Mutating a nanobody against an Aeromicrobium oxidase family protein

The nanobody covered a short helix near the N-terminus of its target, a pyridoxamine 5'-phosphate oxidase family protein from Aeromicrobium, along with the strands and loops beside it. This surface mixed acidic side chains, exposed backbone, an aromatic patch and several arginines. Every structure and binding outcome described here was computed, and none was measured.

Target sequence: MSQTGPTVLDHDEALALLGAGVVGRIAFVDHDGTLQLVPVNYRELDGDVFWLTAAGGILARSADADQVAFQVDHHDDTFQSGWSILLRGRAEVVHDEGLAATLADRGLRPWAPGERTTLVRLRAAAMTGRRVRLAPA

Starting nanobody: QVQLVESGGGLVQAGGSLRLSCAASRSTETVVYFGWYRQAPGKQRELVADILLKGSTDYADSVKGRFTIARDNAKNTAYLQMNSLKPEDTAVYYCNAILYGSGGNGLWGQGTQVTVSS

Predicted starting complex, target first:
Amino acid sequence: MSQTGPTVLDHDEALALLGAGVVGRIAFVDHDGTLQLVPVNYRELDGDVFWLTAAGGILARSADADQVAFQVDHHDDTFQSGWSILLRGRAEVVHDEGLAATLADRGLRPWAPGERTTLVRLRAAAMTGRRVRLAPA
Amino acid sequence: QVQLVESGGGLVQAGGSLRLSCAASRSTETVVYFGWYRQAPGKQRELVADILLKGSTDYADSVKGRFTIARDNAKNTAYLQMNSLKPEDTAVYYCNAILYGSGGNGLWGQGTQVTVSS
């Protein structure tokens, strides 16, 4: 029954693992055609992923993109095991002070203290999760 | 301040059974992953079995059919039932847990000794 290749996670397992992470990466095509890949401090809430951005910054422009990909993973190099979660969807700026406060209580805070920030939501249209464990050599 | 409390180790004759427990004490957050690992003297620590929040499990080939991992989510506790024990199972067994919102950082228990005599 042990598998040496990736195992597809069901949705609820993938969602639980997404909720364990706090740093991931987003990818999108910027207004000038540049493919961006940017690390973000994030939190999951109710199946959506949230991050903060400075107004006018690279992360704010993700809300203008046709599609955004988000990825988070956990790997243990000693045991050669881990999982990864990939989301695809569309990002939007959120103007909800109550939601922002809830996410701040869960630890979503600016990377630089005192930085002015805007909340961005990724509404996932698709999520996939995989786990892997390499067989002992 | 969350701690993992392991119990259930000991000395047992080959063919015997032991049941290990790992409780995530004082945790207000859900444990999304439990793993049992072991390390024999002079060897690297290896994964024995793990279990995800909704019950998905995986096992090392060397223990399949003999060991069963389970979890009680209400108690934030994982169990490893070890049957048909062999001297090769002798090791310190460690619990690893990953909590919701932790950033993927795992907590490790102090370890519990399992010794299987011939």

Residues are numbered sequentially along each chain, without an antibody numbering scheme. At the start, the binder's CDR2 loop lay against target Glu13 and reached Arg131 and Arg133. CDR1 touched target Ala16 and Trp83, while CDR3 ran along Gly19 and Ala20 toward His74. Each mutant was made from, and compared with, the best design up to that point, called the working design.

1. Lys54Asn, in CDR2, was predicted to bind more weakly and was dropped. The lysine had rested against target Asp12 and Glu13, with its backbone hydrogen-bonded to Glu13. Asparagine still touched Glu13, but the backbone bonds to it from binder positions 53 through 56 disappeared, although Ser56 gained a side-chain bond. A short, neutral residue probably suited this acidic spot less well.

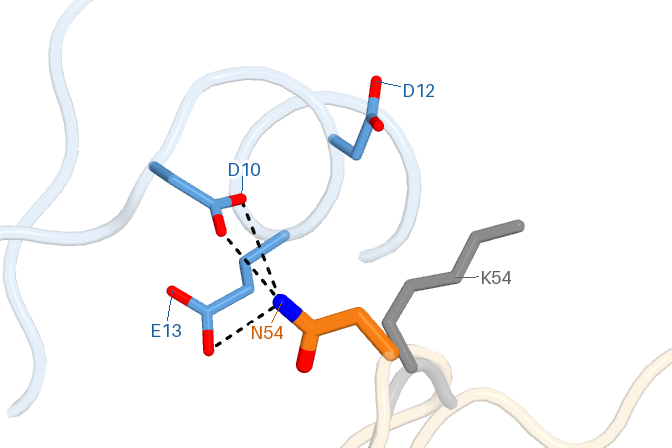
Lys54Asn near target Asp10, Asp12 and Glu13, with the old side chain in gray, the new one in orange and target residues in blue. Each close-up shows one of several predicted models, with close polar atoms joined by dashes; only those that persist from model to model count as bonds in the text.

2. Predicted affinity was lower with Leu52Glu, also in CDR2, so leucine stayed. It had lain against target Glu13, Leu17 and Arg131. Glutamate formed salt bridges with Arg131 and Arg133 but gave up Leu17, and binder Asp50 switched from Arg131 to Arg133. The new charge pairs apparently could not make up for losing a nonpolar contact and placing an acid beside Glu13.

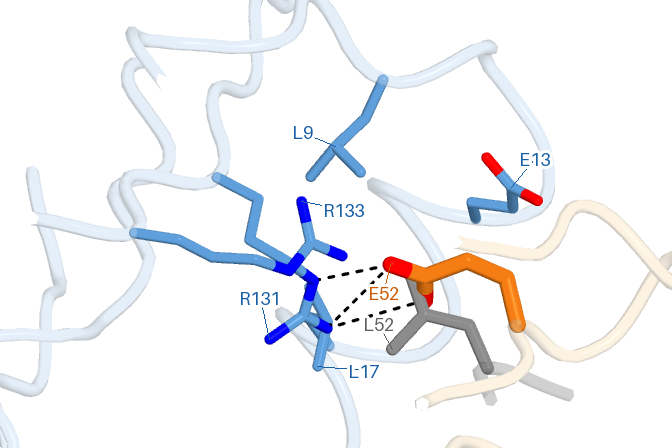
Leu52Glu among target Glu13, Leu17, Arg131 and Arg133.

3. Ile98Leu, in CDR3, was predicted to be harmless but no real gain, and it was not kept. Both isomers sat against the rings of target His74 and Trp83. This patch seemed to accept a medium-sized hydrophobic side chain with either branching pattern.

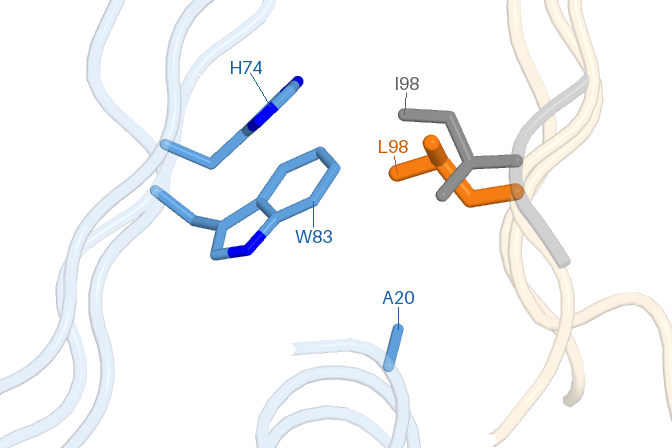
Ile98Leu beside target His74 and Trp83.

4. Gly55Leu, in CDR2, was far inferior by the score and was discarded. The glycine backbone had hydrogen-bonded to target Glu13, whereas leucine only grazed that residue. Binder Leu53 also lost its bond to Glu13, and farther away Tyr33 and Ile98 came off target Trp83. Leucine may have fitted this stretch of loop poorly enough to unsettle the wider interface.

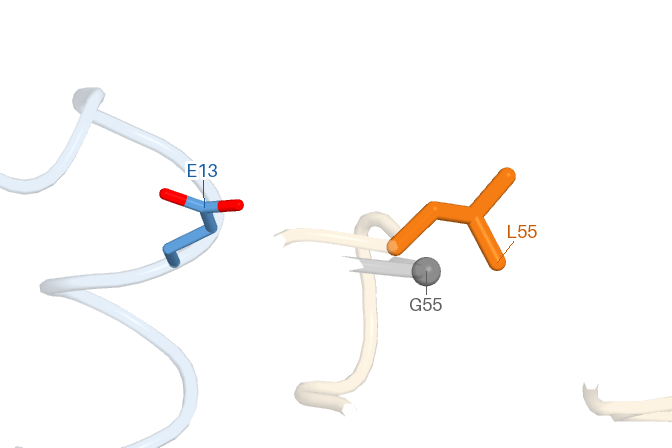
Gly55Leu next to target Glu13.

5. Gly101Tyr, in CDR3, was predicted to boost binding, and the mutant became the working design. Glycine had offered just a backbone hydrogen bond to the backbone of target Gly19. Tyrosine preserved it, settled against Arg43 and Arg106, and hydrogen-bonded to Arg106 and the Glu44 backbone. Aromatic rings pair well with arginine side chains, which plausibly contributed to the gain.

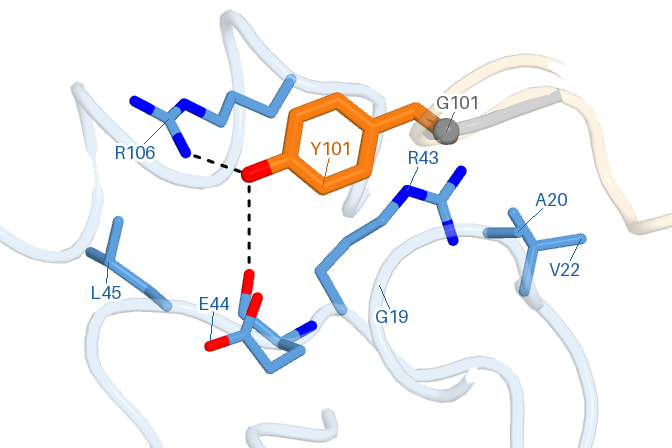
Gly101Tyr with target Gly19, Arg43, Glu44 and Arg106.

6. Val32Pro, in CDR1, was predicted to bind more tightly and was carried forward. Proline touched target Ala16, just as valine had, so the local contact did not explain the result. Elsewhere, binder Lys54 gained a salt bridge to target Asp12, Ser56 gained a hydrogen bond to Glu13, and Leu53 lost one. Proline restricts the backbone and may have steadied the loop.

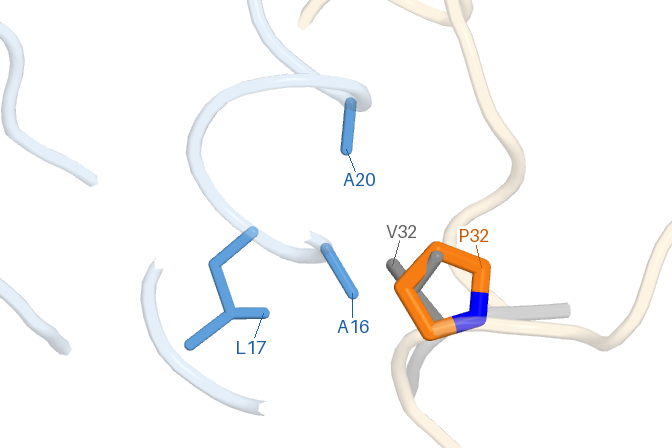
Val32Pro facing target Ala16, Leu17 and Ala20.

7. Lys54His was predicted to diminish binding sharply, and the working design retained its lysine. Histidine still touched target Asp12 and Glu13, but lost the salt bridge to the former and the backbone bond to the latter. Binder Gly55 and Ser56 each lost a bond to Glu13 as well. Histidine is mostly uncharged at neutral pH, so this result and the asparagine one both suggested a preference for a long, positive side chain.

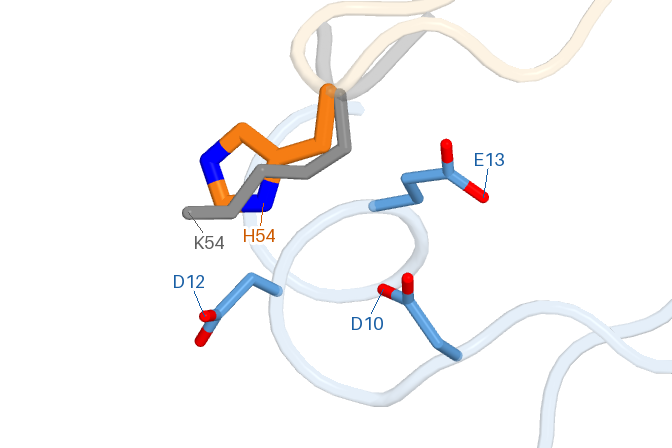
Lys54His near target Asp10, Asp12 and Glu13.

8. With Gly104Tyr, in CDR3, predicted affinity was higher, and this became the new working design. Glycine had by then made only glancing contact with target His74. Tyrosine nestled among Leu17, Ala20, Gly21, Val72, Asp73, His74 and Trp83, and hydrogen-bonded to the Leu17 backbone. Binder Ile98 lost its contact with His74. The ring appeared to fill a hollow between helix and strands that glycine had left empty.

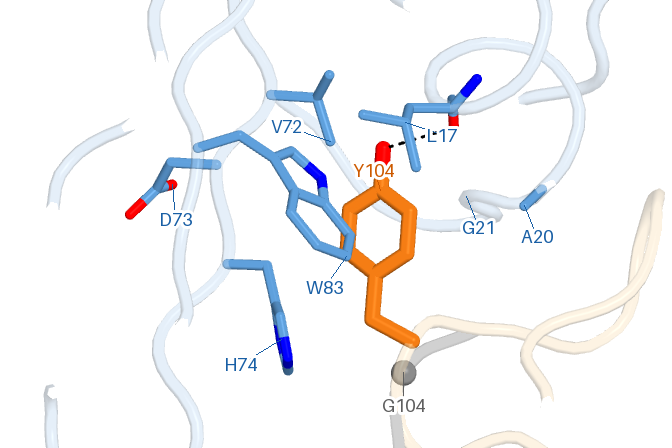
Gly104Tyr surrounded by target Leu17, Ala20, Gly21, Val72, Asp73, His74 and Trp83.

9. Leu52Arg was predicted to be very harmful and was set aside. Leucine had contacted target Glu13 and Leu17. Arginine left Leu17, reached Asp10 and formed a salt bridge with Glu13, but also came close to the positive charges of Arg131 and Arg133. The whole binder shifted, with Pro32 leaving target Ala16 and Tyr33 leaving Ser81 and Trp83. Flanked by acid and base, this position probably exposed either charge to repulsion.

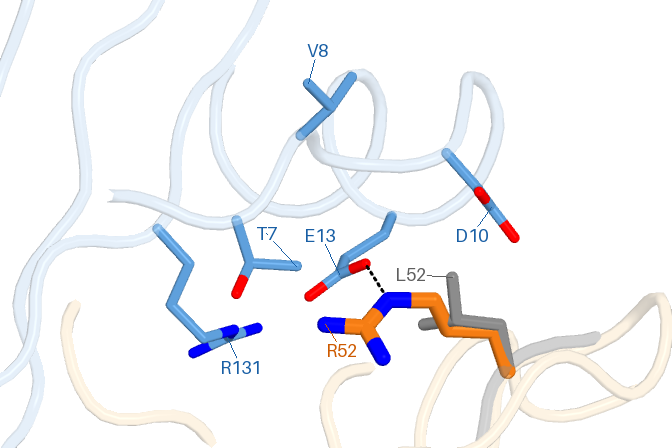
Leu52Arg near target Asp10, Glu13 and Arg131, with the old binder laid onto the new pose.

10. Ser102Pro, in CDR3, was inferior by the score, so serine remained. Its backbone had hydrogen-bonded to that of target Ala20, while proline merely brushed Val22. The neighboring binder Tyr101 lost its backbone bond to target Gly19 too. Proline has no amide hydrogen to donate and limits backbone angles, either of which could have disrupted this pairing.

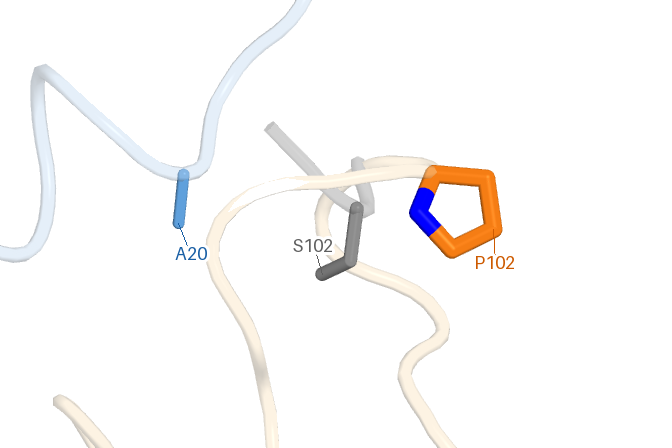
Ser102Pro beside target Ala20.

11. Asp50Gln, in CDR2, left predicted affinity about the same and was not adopted. Aspartate had made a hydrogen bond to target Ser81 and a salt bridge to Arg131, and glutamine kept only the hydrogen bond. The salt bridge may have been worth little overall, as often happens when charged groups must shed water to pair.

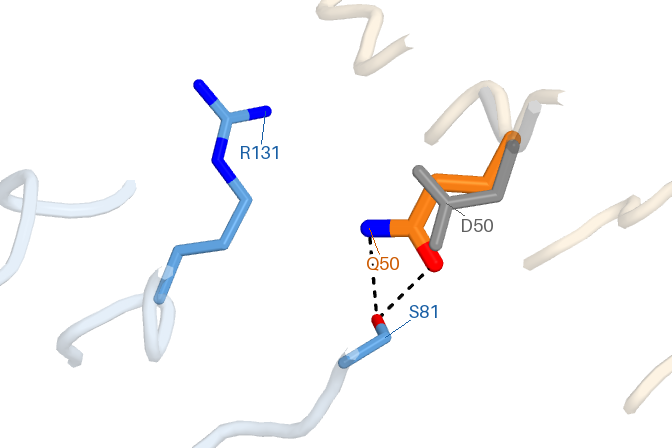
Asp50Gln with target Ser81 and Arg131.

12. Tyr101Phe was neither superior nor inferior by the score, and tyrosine stayed. Phenylalanine held on to the backbone bond with target Gly19 and the contact with Arg106, while losing Arg43 and the hydrogen bond to the Glu44 backbone. The earlier gain over glycine therefore seemed to owe more to the ring than to its hydroxyl.

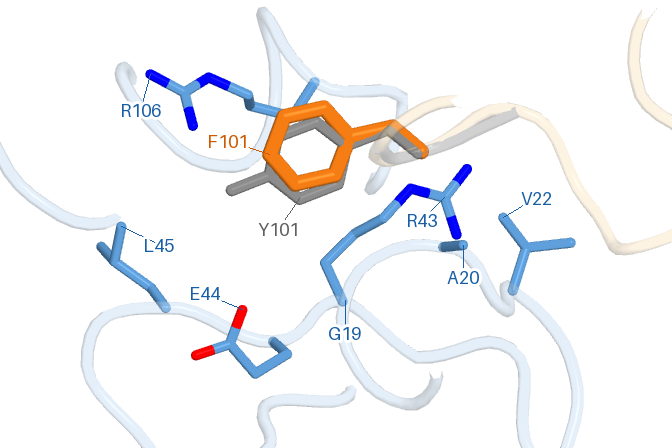
Tyr101Phe with target Gly19, Arg43, Glu44 and Arg106.

13. Tyr100Met, in CDR3, was predicted to bind about as tightly and was not carried forward. Tyrosine had covered target Ala16 and Gly19, whereas methionine touched only Gly19. Binder Tyr101 lost its contacts with target Arg43 and Glu44, while Pro32 picked up Leu17. An aromatic ring did not appear essential on this part of the helix.

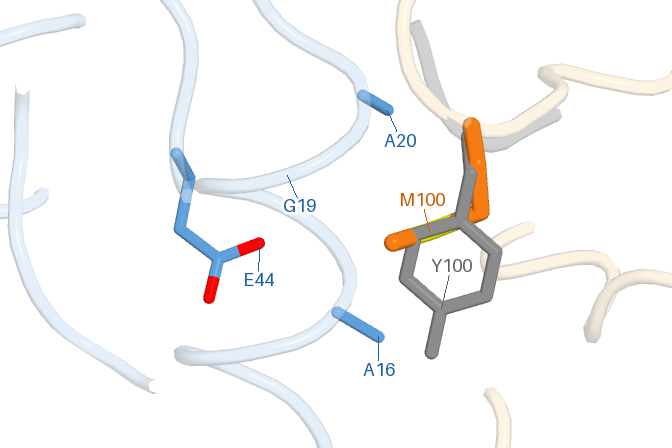
Tyr100Met near target Ala16, Gly19, Ala20 and Glu44.

14. Predicted affinity was much lower with Tyr104Thr, which was dropped. Threonine touched target His74 and bonded to it through its own backbone, but the hydrogen bond to Leu17 and the rest of the tyrosine's contacts, including Val72 and Trp83, were gone. Threonine has a hydroxyl too, yet was presumably too short to fill the hollow or reach Leu17.

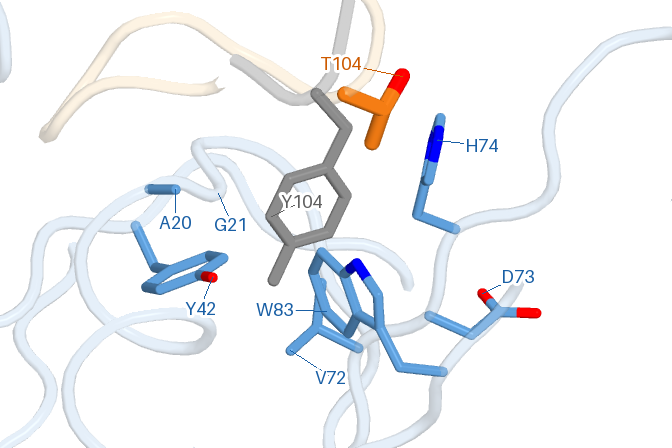
Tyr104Thr among target Ala20, Gly21, Val72, His74 and Trp83.

15. Tyr104Ser was predicted to bind far more weakly, and tyrosine was retained. Like threonine, serine kept only to target His74, with a backbone hydrogen bond. Binder Ile98 regained its contact with His74, but that evidently did not compensate. Glycine, threonine and serine had all ranked below tyrosine, pointing to a need for size and reach here.

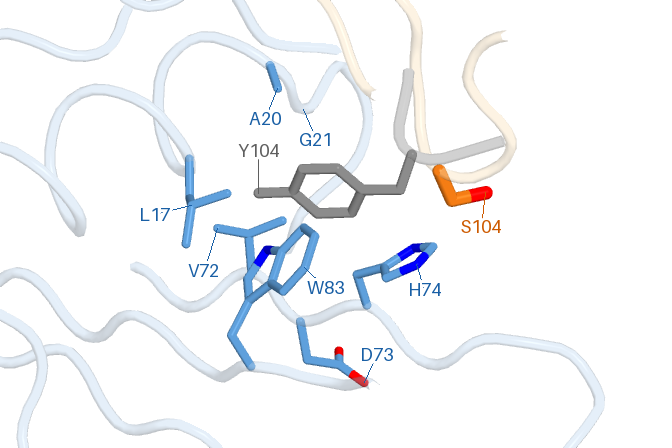
Tyr104Ser among target Leu17, Ala20, Val72, His74 and Trp83.

16. Tyr59Trp, in CDR2, was predicted to be neutral for binding, leaving the working design unchanged. Both residues hydrogen-bonded to target Arg133 through their backbone, and the larger ring added no contact of its own. A bond made by the main chain would be expected to survive such a swap.

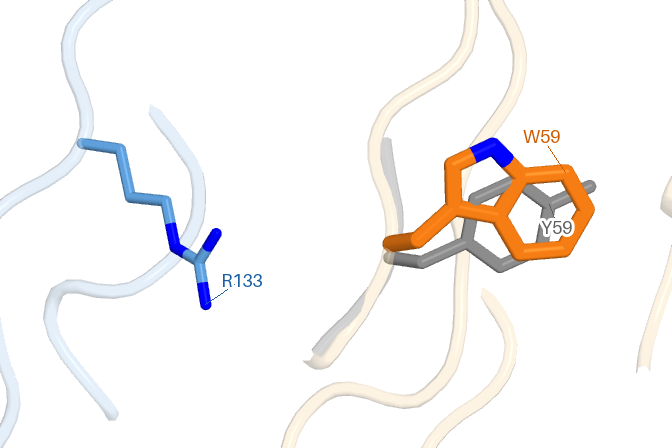
Tyr59Trp beside target Arg133.

17. Gly55Thr made little difference to predicted affinity and was not kept. Unlike leucine earlier, threonine preserved the glycine's backbone hydrogen bond to target Glu13, although binder Ser56 lost its side-chain bond there. Glycine was thus not strictly required, and what seemed to matter was keeping the loop's backbone engaged with Glu13.

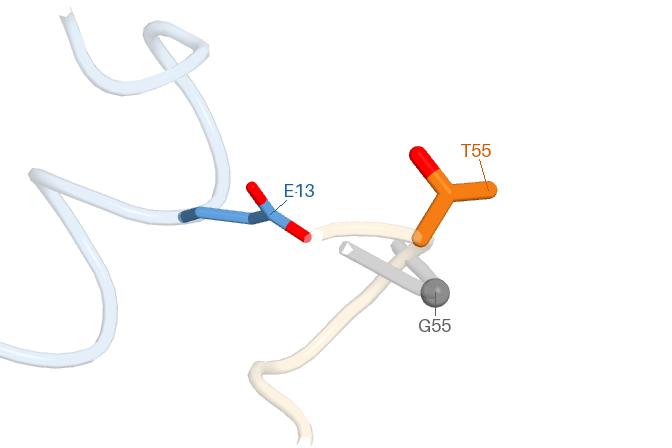
Gly55Thr next to target Glu13.

The best design overall combined Val32Pro, Gly101Tyr and Gly104Tyr. It was far superior to the starting nanobody by the score, and its interface was predicted with confidence.

Final nanobody: QVQLVESGGGLVQAGGSLRLSCAASRSTETVPYFGWYRQAPGKQRELVADILLKGSTDYADSVKGRFTIARDNAKNTAYLQMNSLKPEDTAVYYCNAILYYSGYNGLWGQGTQVTVSS

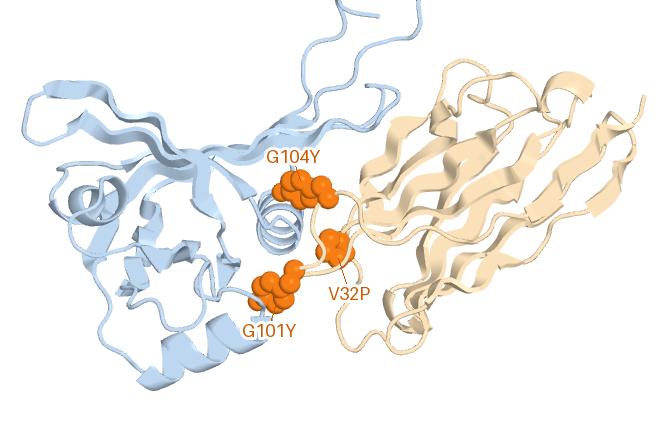
The final complex, with the target in pale blue, the binder in pale orange and the side chains that differ from the start as orange spheres.

For this target, the predictions favored aromatic side chains where CDR3 had room for them. Binder position 104 did best with tyrosine, which filled the hollow lined by target Leu17, Val72, His74 and Trp83, and did poorly with small residues. Position 101 benefited from a ring against target Arg106, with or without a hydroxyl. Proline was favored at binder position 32, over target Ala16, but not at 102, where the backbone paired with target Ala20.

In CDR2, the predictions favored lysine at 54 beside target Asp12 and Glu13, and leucine at 52 against target Leu17. Glycine or threonine at 55 kept the backbone bond to target Glu13. Binder positions 50, 59, 98 and 100 each tolerated the one alternative tried. The changes to avoid, by these predictions, were a charge of either sign at 52, loss of the positive charge at 54, and leucine at 55.